Biochemist: The site on this DUF3310 domain-containing protein mixes aromatic, aliphatic and charged side chains, mostly on helices. How does a nanobody cover the oily parts while satisfying the charges beside them?

The target is: MEKEDDSSPIDPKHYSQWKIEPITFIMENDLGFCEGNIIKYIMRWQMKNGITDLKKARQYIDFIIKKEEEQG

The starting nanobody is: QVQLVESGGGLVQAGGSLRLSCAASGYTLSIHGTGWYRQAPGKERELVAGIMSTGSSTYYADSVKGRFTISRDNAKNTVYLQMNSLKPEDTAVYYCAAESFYGGLDDYWGQGTQVTVSS

Structural biologist: We can compare each mutant with the working design, the best so far, carrying forward only improvements. All structures and binding effects here are computed estimates that await experimental confirmation. Numbering is sequential along each chain, not by an antibody scheme.

Biochemist: Do I31Y in CDR1 and Y102V in CDR3 leave binding intact?

Structural biologist: Yes, predicted binding is essentially untouched. Binder Ile31 only grazes target Ile23 and Met27, and tyrosine finds no lasting contact. Binder Val102 keeps target Ile23 but loses Pro12, while binder Phe101 leaves target Met27. Those contacts seem dispensable here.

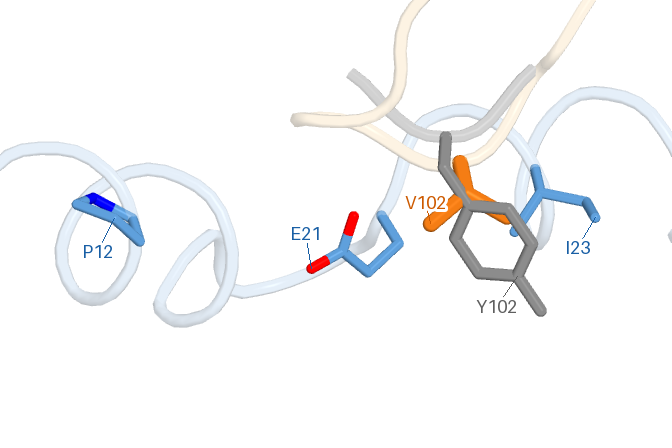
Y102V with target Pro12, Glu21 and Ile23, showing the old side chain in gray, the new in orange and target residues in blue. These views use one predicted model apiece and draw its polar contacts as dashes; the description keeps to bonds found in a majority of the models.

Biochemist: Explain what Y102F and G104V, both in CDR3, do to binding.

Structural biologist: They leave modelled binding about the same. Binder Phe102 keeps target Ile23 and trades Pro12 for Ile10 and Tyr15. Binder Val104 retains the backbone hydrogen bond to target Lys48 and reaches His14, but binder Phe101 again loses target Met27. The extra packing brings no net benefit.

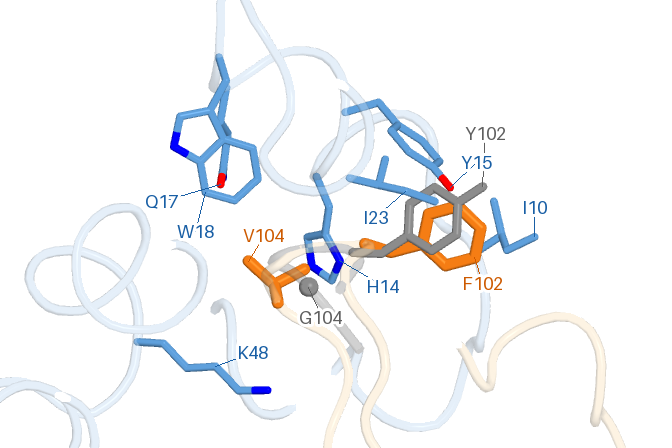
Y102F and G104V with target Ile10, His14, Tyr15, Ile23 and Lys48.

Biochemist: Is G33E in CDR1 with E99D in CDR3 a gain or a loss?

Structural biologist: A predicted loss, with no reliable placement on the target. Binder Gly33 lies beside target Phe33, while binder Glu99 forms a salt bridge with target Lys40 and a hydrogen bond to target Tyr60. A charge beside the aromatic ring may be costly, or the shorter aspartate may miss those partners.

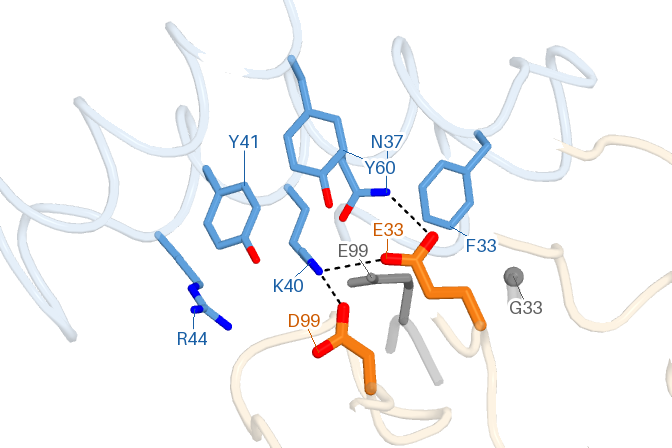
G33E and E99D with target Phe33, Asn37, Lys40 and Tyr60.

Biochemist: Rank E99Y with D107I, in CDR3, against the working design.

Structural biologist: The working design is predicted to bind more strongly. Binder Glu99 and Asp107 both pair with target Lys40, and Asp107 also hydrogen-bonds to target Tyr41. Removing both acids plausibly leaves that lysine uncompensated, though the mutant's pose is uncertain.

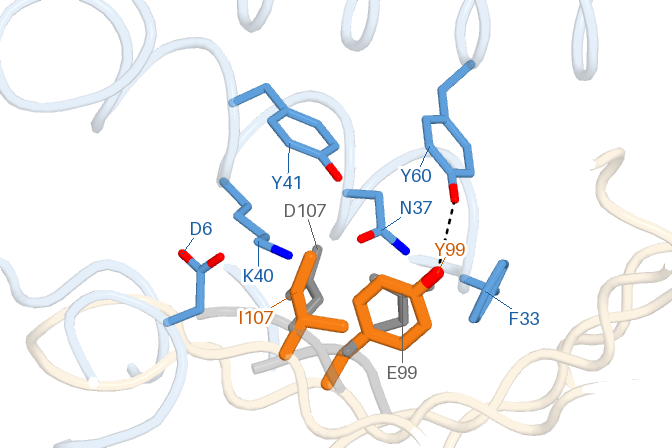
E99Y and D107I with target Phe33, Lys40, Tyr41 and Tyr60.

Biochemist: Would you expect G35V in CDR1 with L105F in CDR3 to help engagement?

Structural biologist: No, they are expected to hinder it, and no dependable pose emerges. Binder Gly35 brushes target Phe33. Binder Leu105 rests on target Pro12, its backbone bonding to Arg44 and Lys48. Either larger side chain might crowd the fit.

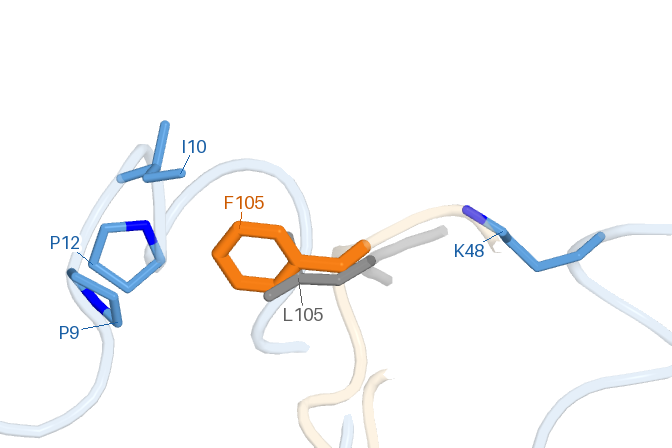
L105F with target Pro9, Ile10, Pro12 and Lys48.

Biochemist: Is G35M with G50R, in CDR1 and CDR2, worth pursuing?

Structural biologist: No, predicted binding is far worse. Both binder glycines sit at the edge of target Phe33, and lacking side chains, they may leave room for its ring. Methionine and arginine could fill that space, but the mutant has no trustworthy pose to show it.

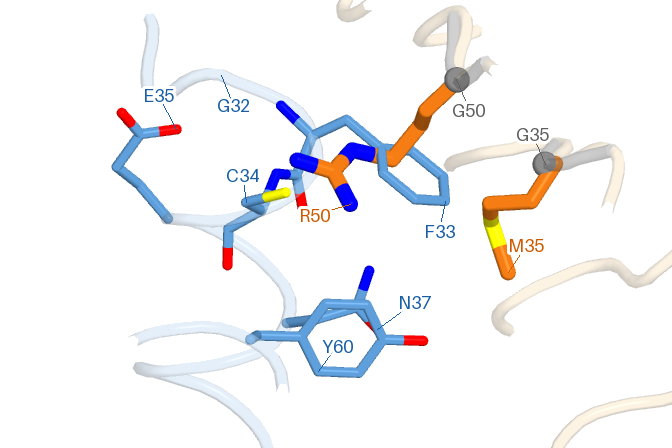
G35M and G50R laid onto the earlier design's pose, with target Gly32, Phe33, Cys34 and Tyr60.

Biochemist: Do G33L and S100Y, in CDR1 and CDR3, leave binding intact?

Structural biologist: Yes, computed binding is about the same, although the pose shifts. Binder Leu33 meets target Phe33, Gly36 and Asn37, and binder Ser57 gains a hydrogen bond to the target Phe33 backbone. However, binder positions 100 and 101 lose their backbone bonds to target Lys40 and Ile23, respectively. Gains and losses may cancel.

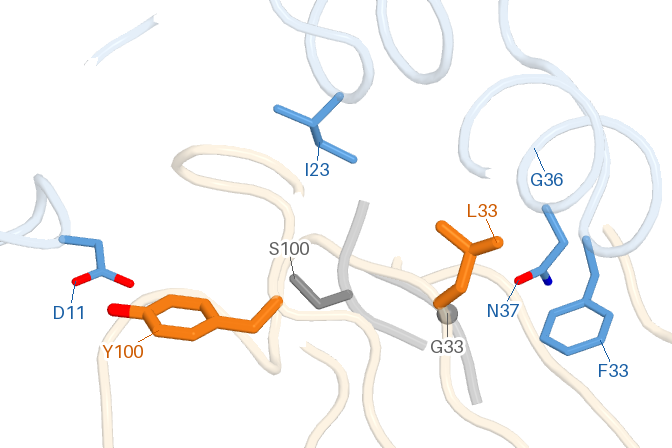
G33L and S100Y with target Ile23, Phe33, Gly36 and Asn37.

Biochemist: What do F101Y and Y102F in CDR3 do to binding?

Structural biologist: They are predicted to impair it, leaving the placement unresolved. Binder Phe101 nestles among target Ile23, Ile26, Met27, Gly36, Asn37 and Lys40, where a buried hydroxyl could be costly. Y102F is tolerated in an earlier mutant, so suspicion falls on F101Y, without isolating it.

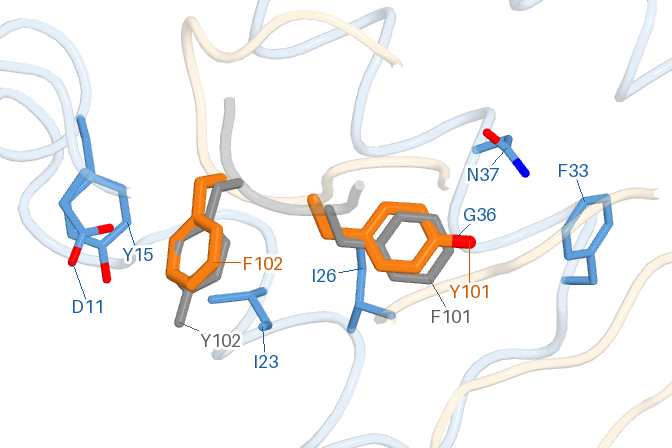
F101Y and Y102F with target Tyr15, Ile23, Ile26, Gly36 and Asn37.

Biochemist: In your view, is G50D in CDR2 with D106S in CDR3 a gain or a loss?

Structural biologist: A large predicted loss, with no convincing pose. Binder Asp50 would bring bulk and charge near target Phe33, while serine cannot make binder Asp106's salt bridge to target Lys48. Either could be responsible.

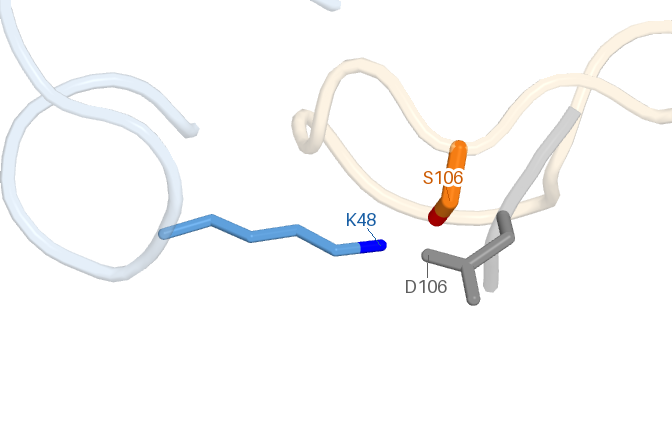
D106S laid onto the earlier design's pose, with target Lys48.

Biochemist: Which binds more strongly, the working design or the mutant with E99F and Y102S?

Structural biologist: The mutant is predicted to be far stronger and becomes the working design. Binder Phe99 gives up glutamate's bonds to target Lys40 and Tyr60 but still lies against Phe33 and Asn37. Binder Ser102 keeps target Ile23. Binder Met52 gains target Met27, and binder Leu105 gains target Trp18 and Pro22, although backbone bonds from binder Gly103 to target Glu21 and from Leu105 to target Lys48 disappear.

A nonpolar ring may suit target Phe33 better than an acid does; the earlier tyrosine carries a hydroxyl and accompanies the loss of binder Asp107. Serine may also let the loop settle, so the credit belongs to the pair.

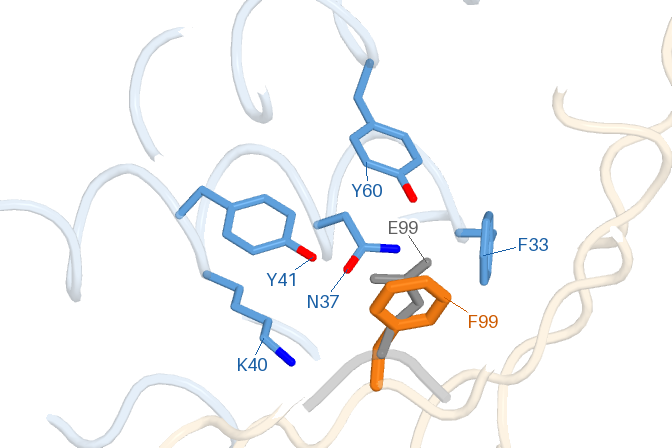
E99F with target Phe33, Asn37, Lys40 and Tyr60.

Biochemist: Should L105V and D107L in CDR3 help engagement?

Structural biologist: No, they are expected to hinder it severely. Binder Val105 touches target Ser7 and Pro9 instead of Trp18, Pro22, Lys40 and Arg44. Binder Leu107 touches only target Asp6, forfeiting aspartate's salt bridges to Lys40, Arg44 and Lys56 and its hydrogen bond to Tyr41. The loop seems to lose both packing and charge complementarity.

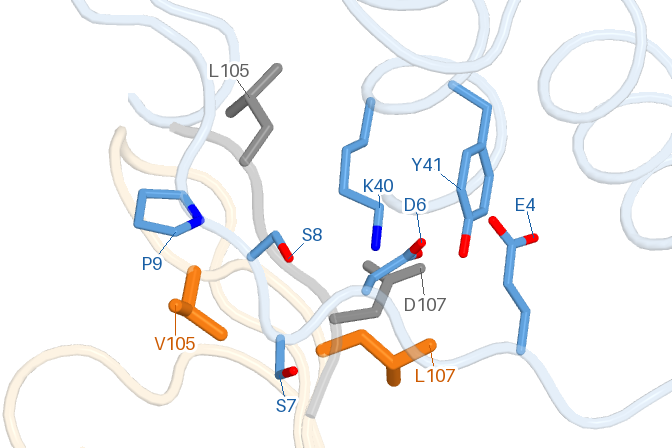
L105V and D107L with target Asp6, Ser7, Pro9, Lys40 and Tyr41.

Biochemist: Is G50I in CDR2 with S102F in CDR3 worth pursuing?

Structural biologist: No, modelled binding is much worse, and the pose is unreliable. Binder Ser102 contacts target Ile23, and earlier designs tolerate phenylalanine there. Meanwhile, basic, acidic and nonpolar replacements of binder Gly50 all accompany large losses. That suggests too little room beside target Phe33, though none appears alone.

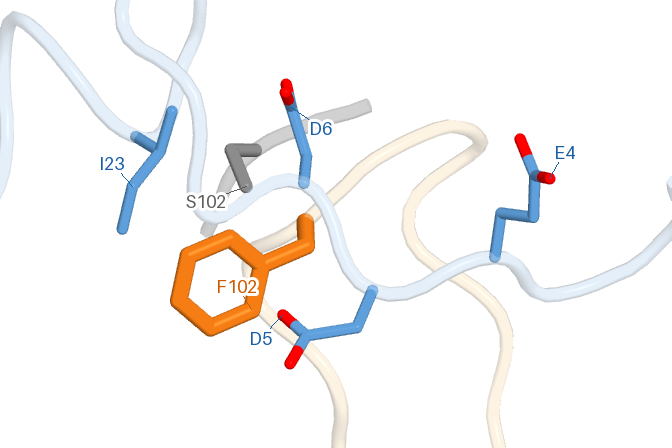
S102F with target Glu4, Asp5, Asp6 and Ile23.

Biochemist: Do L105D and D107N leave binding intact?

Structural biologist: No, they greatly impair predicted binding. Binder Asp105 keeps a backbone bond to target Arg44 but none of leucine's packing. Binder Asn107 hydrogen-bonds to target Lys40 and Tyr41 without forming salt bridges. Moving the negative charge along the loop apparently replaces neither interaction.

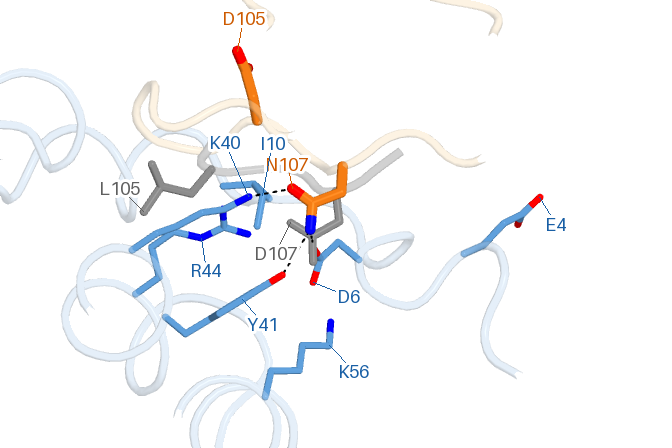
L105D and D107N with target Lys40, Tyr41, Arg44 and Lys56.

Biochemist: Explain what I51L in CDR2 and G103E in CDR3 do.

Structural biologist: They enhance predicted binding, and both join the working design. Binder Leu51, like isoleucine, only skims target Phe33. Binder position 103 goes from grazing target Tyr15 and Trp18 to a backbone hydrogen bond with Tyr15, and binder His32 gains target Ile23 and Met27. The loops may sit better; no new salt bridge explains the gain.

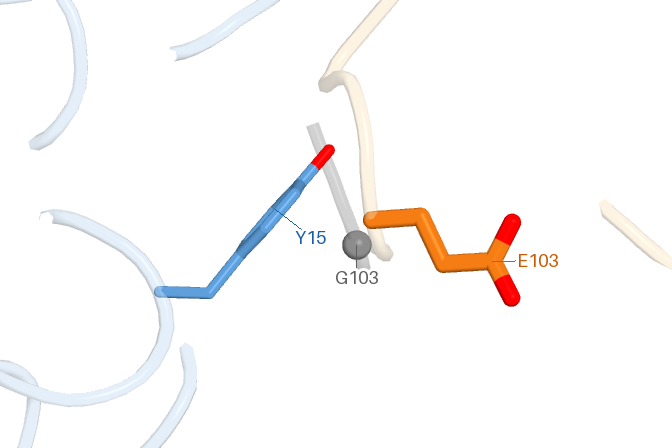
G103E with target Tyr15.

Biochemist: Is Y59R in CDR2 with D106R in CDR3 a gain or a loss?

Structural biologist: A computed loss. Binder Arg59 pairs with target Glu35 and keeps Phe63, but loses Cys34 and Lys67. Binder Arg106 pairs with target Asp6 in place of Lys48, and binder Asp62 gains a bridge to target Lys67. The new ion pairs apparently fail to repay what is lost.

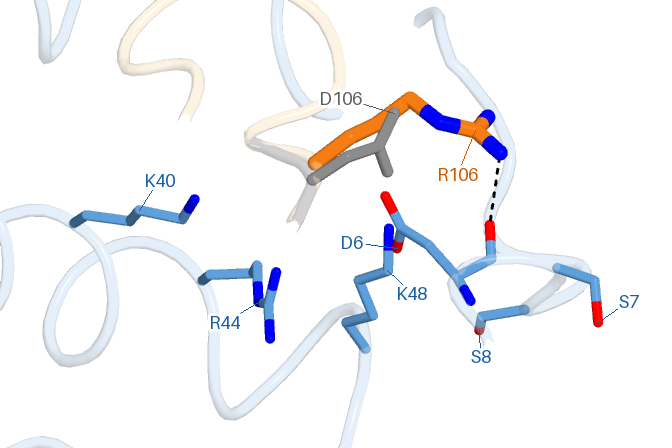
D106R with target Asp6, Lys40, Arg44 and Lys48.

Biochemist: Rank G33A with Y59I, in CDR1 and CDR2, against the working design.

Structural biologist: The mutant appears stronger in the prediction, so both mutations carry forward. Binder Ala33 now rests against target Phe33. Binder Ile59 reaches that ring too, while retaining target Cys34, Phe63 and Lys67, so together they may enclose it more snugly. In the binder's framework, Tyr37 and Arg45 gain contacts with target Met1, and binder Tyr60 gains a backbone bond to target Lys67.

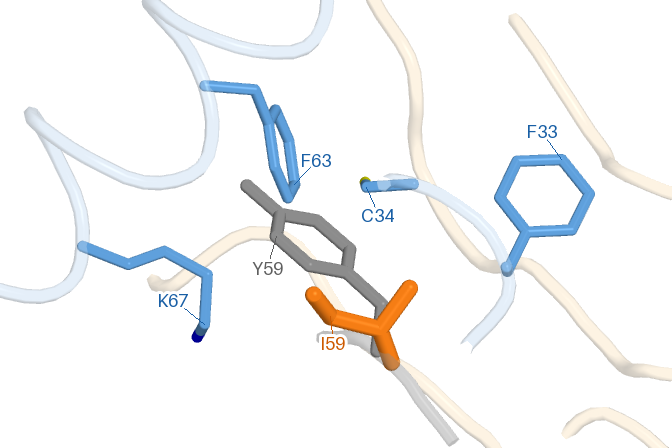
Y59I with target Phe33, Cys34, Phe63 and Lys67.

Biochemist: Would you expect F99T with D107N to help engagement?

Structural biologist: No, the prediction is that they hinder it. Binder Thr99 loses target Phe33 and scarcely reaches Asn37, which binder Phe101 also leaves. Binder Asn107 hydrogen-bonds to target Asp6, Lys40 and Tyr41, but the salt bridges are gone. Lost aromatic packing and lost charge could both contribute.

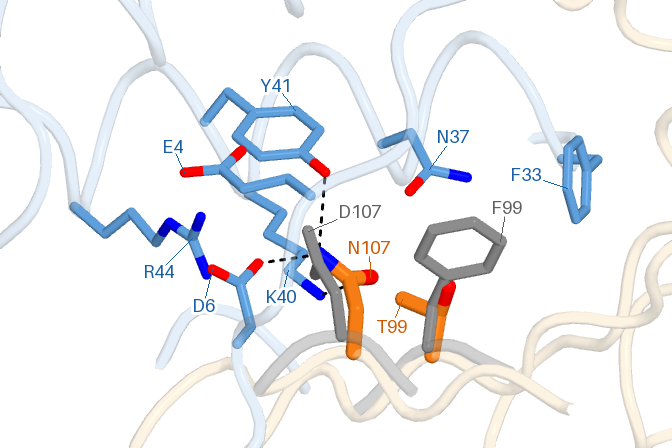
F99T and D107N with target Asp6, Phe33, Asn37, Lys40 and Tyr41.

Biochemist: Which design comes out best overall?

Structural biologist: The one carrying G33A, I51L, Y59I, E99F, Y102S and G103E. It is predicted to bind far better than the start, with a confidently modelled interface.

Its sequence is: QVQLVESGGGLVQAGGSLRLSCAASGYTLSIHATGWYRQAPGKERELVAGLMSTGSSTIYADSVKGRFTISRDNAKNTVYLQMNSLKPEDTAVYYCAAFSFSEGLDDYWGQGTQVTVSS

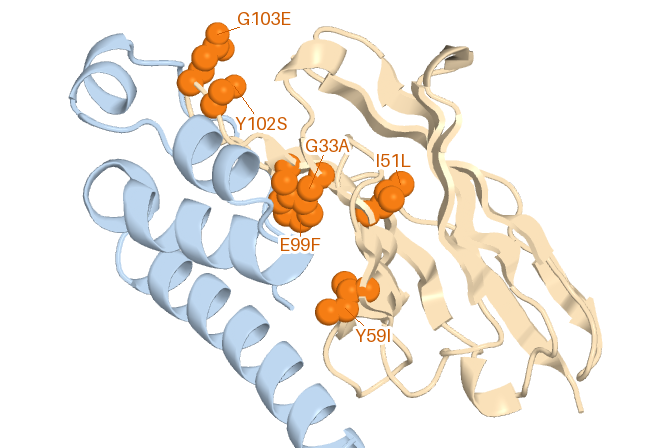
The whole final complex, with the target pale blue, the binder pale orange and side chains that differ from the start as orange spheres.

Biochemist: So what does this target want from a binder?

Structural biologist: The predictions favor close nonpolar packing around target Phe33, supplied by binder Ala33, Leu47, Met52, Ile59 and Phe99, with glycine kept at binder positions 35 and 50. They favor binder Phe101 against target Ile23, Ile26 and Met27, and binder Leu105 against target Trp18 and Pro22. The basic patch suits acids: binder Asp106 for target Lys48, and binder Asp107 for target Lys40, Arg44 and Lys56. Binder position 102 appears permissive.

They disfavor added charge near target Phe33, bulk at those two glycines, and replacing binder Phe101, Leu105 or either aspartate. Because the mutations come in pairs, each single-position preference remains an inference.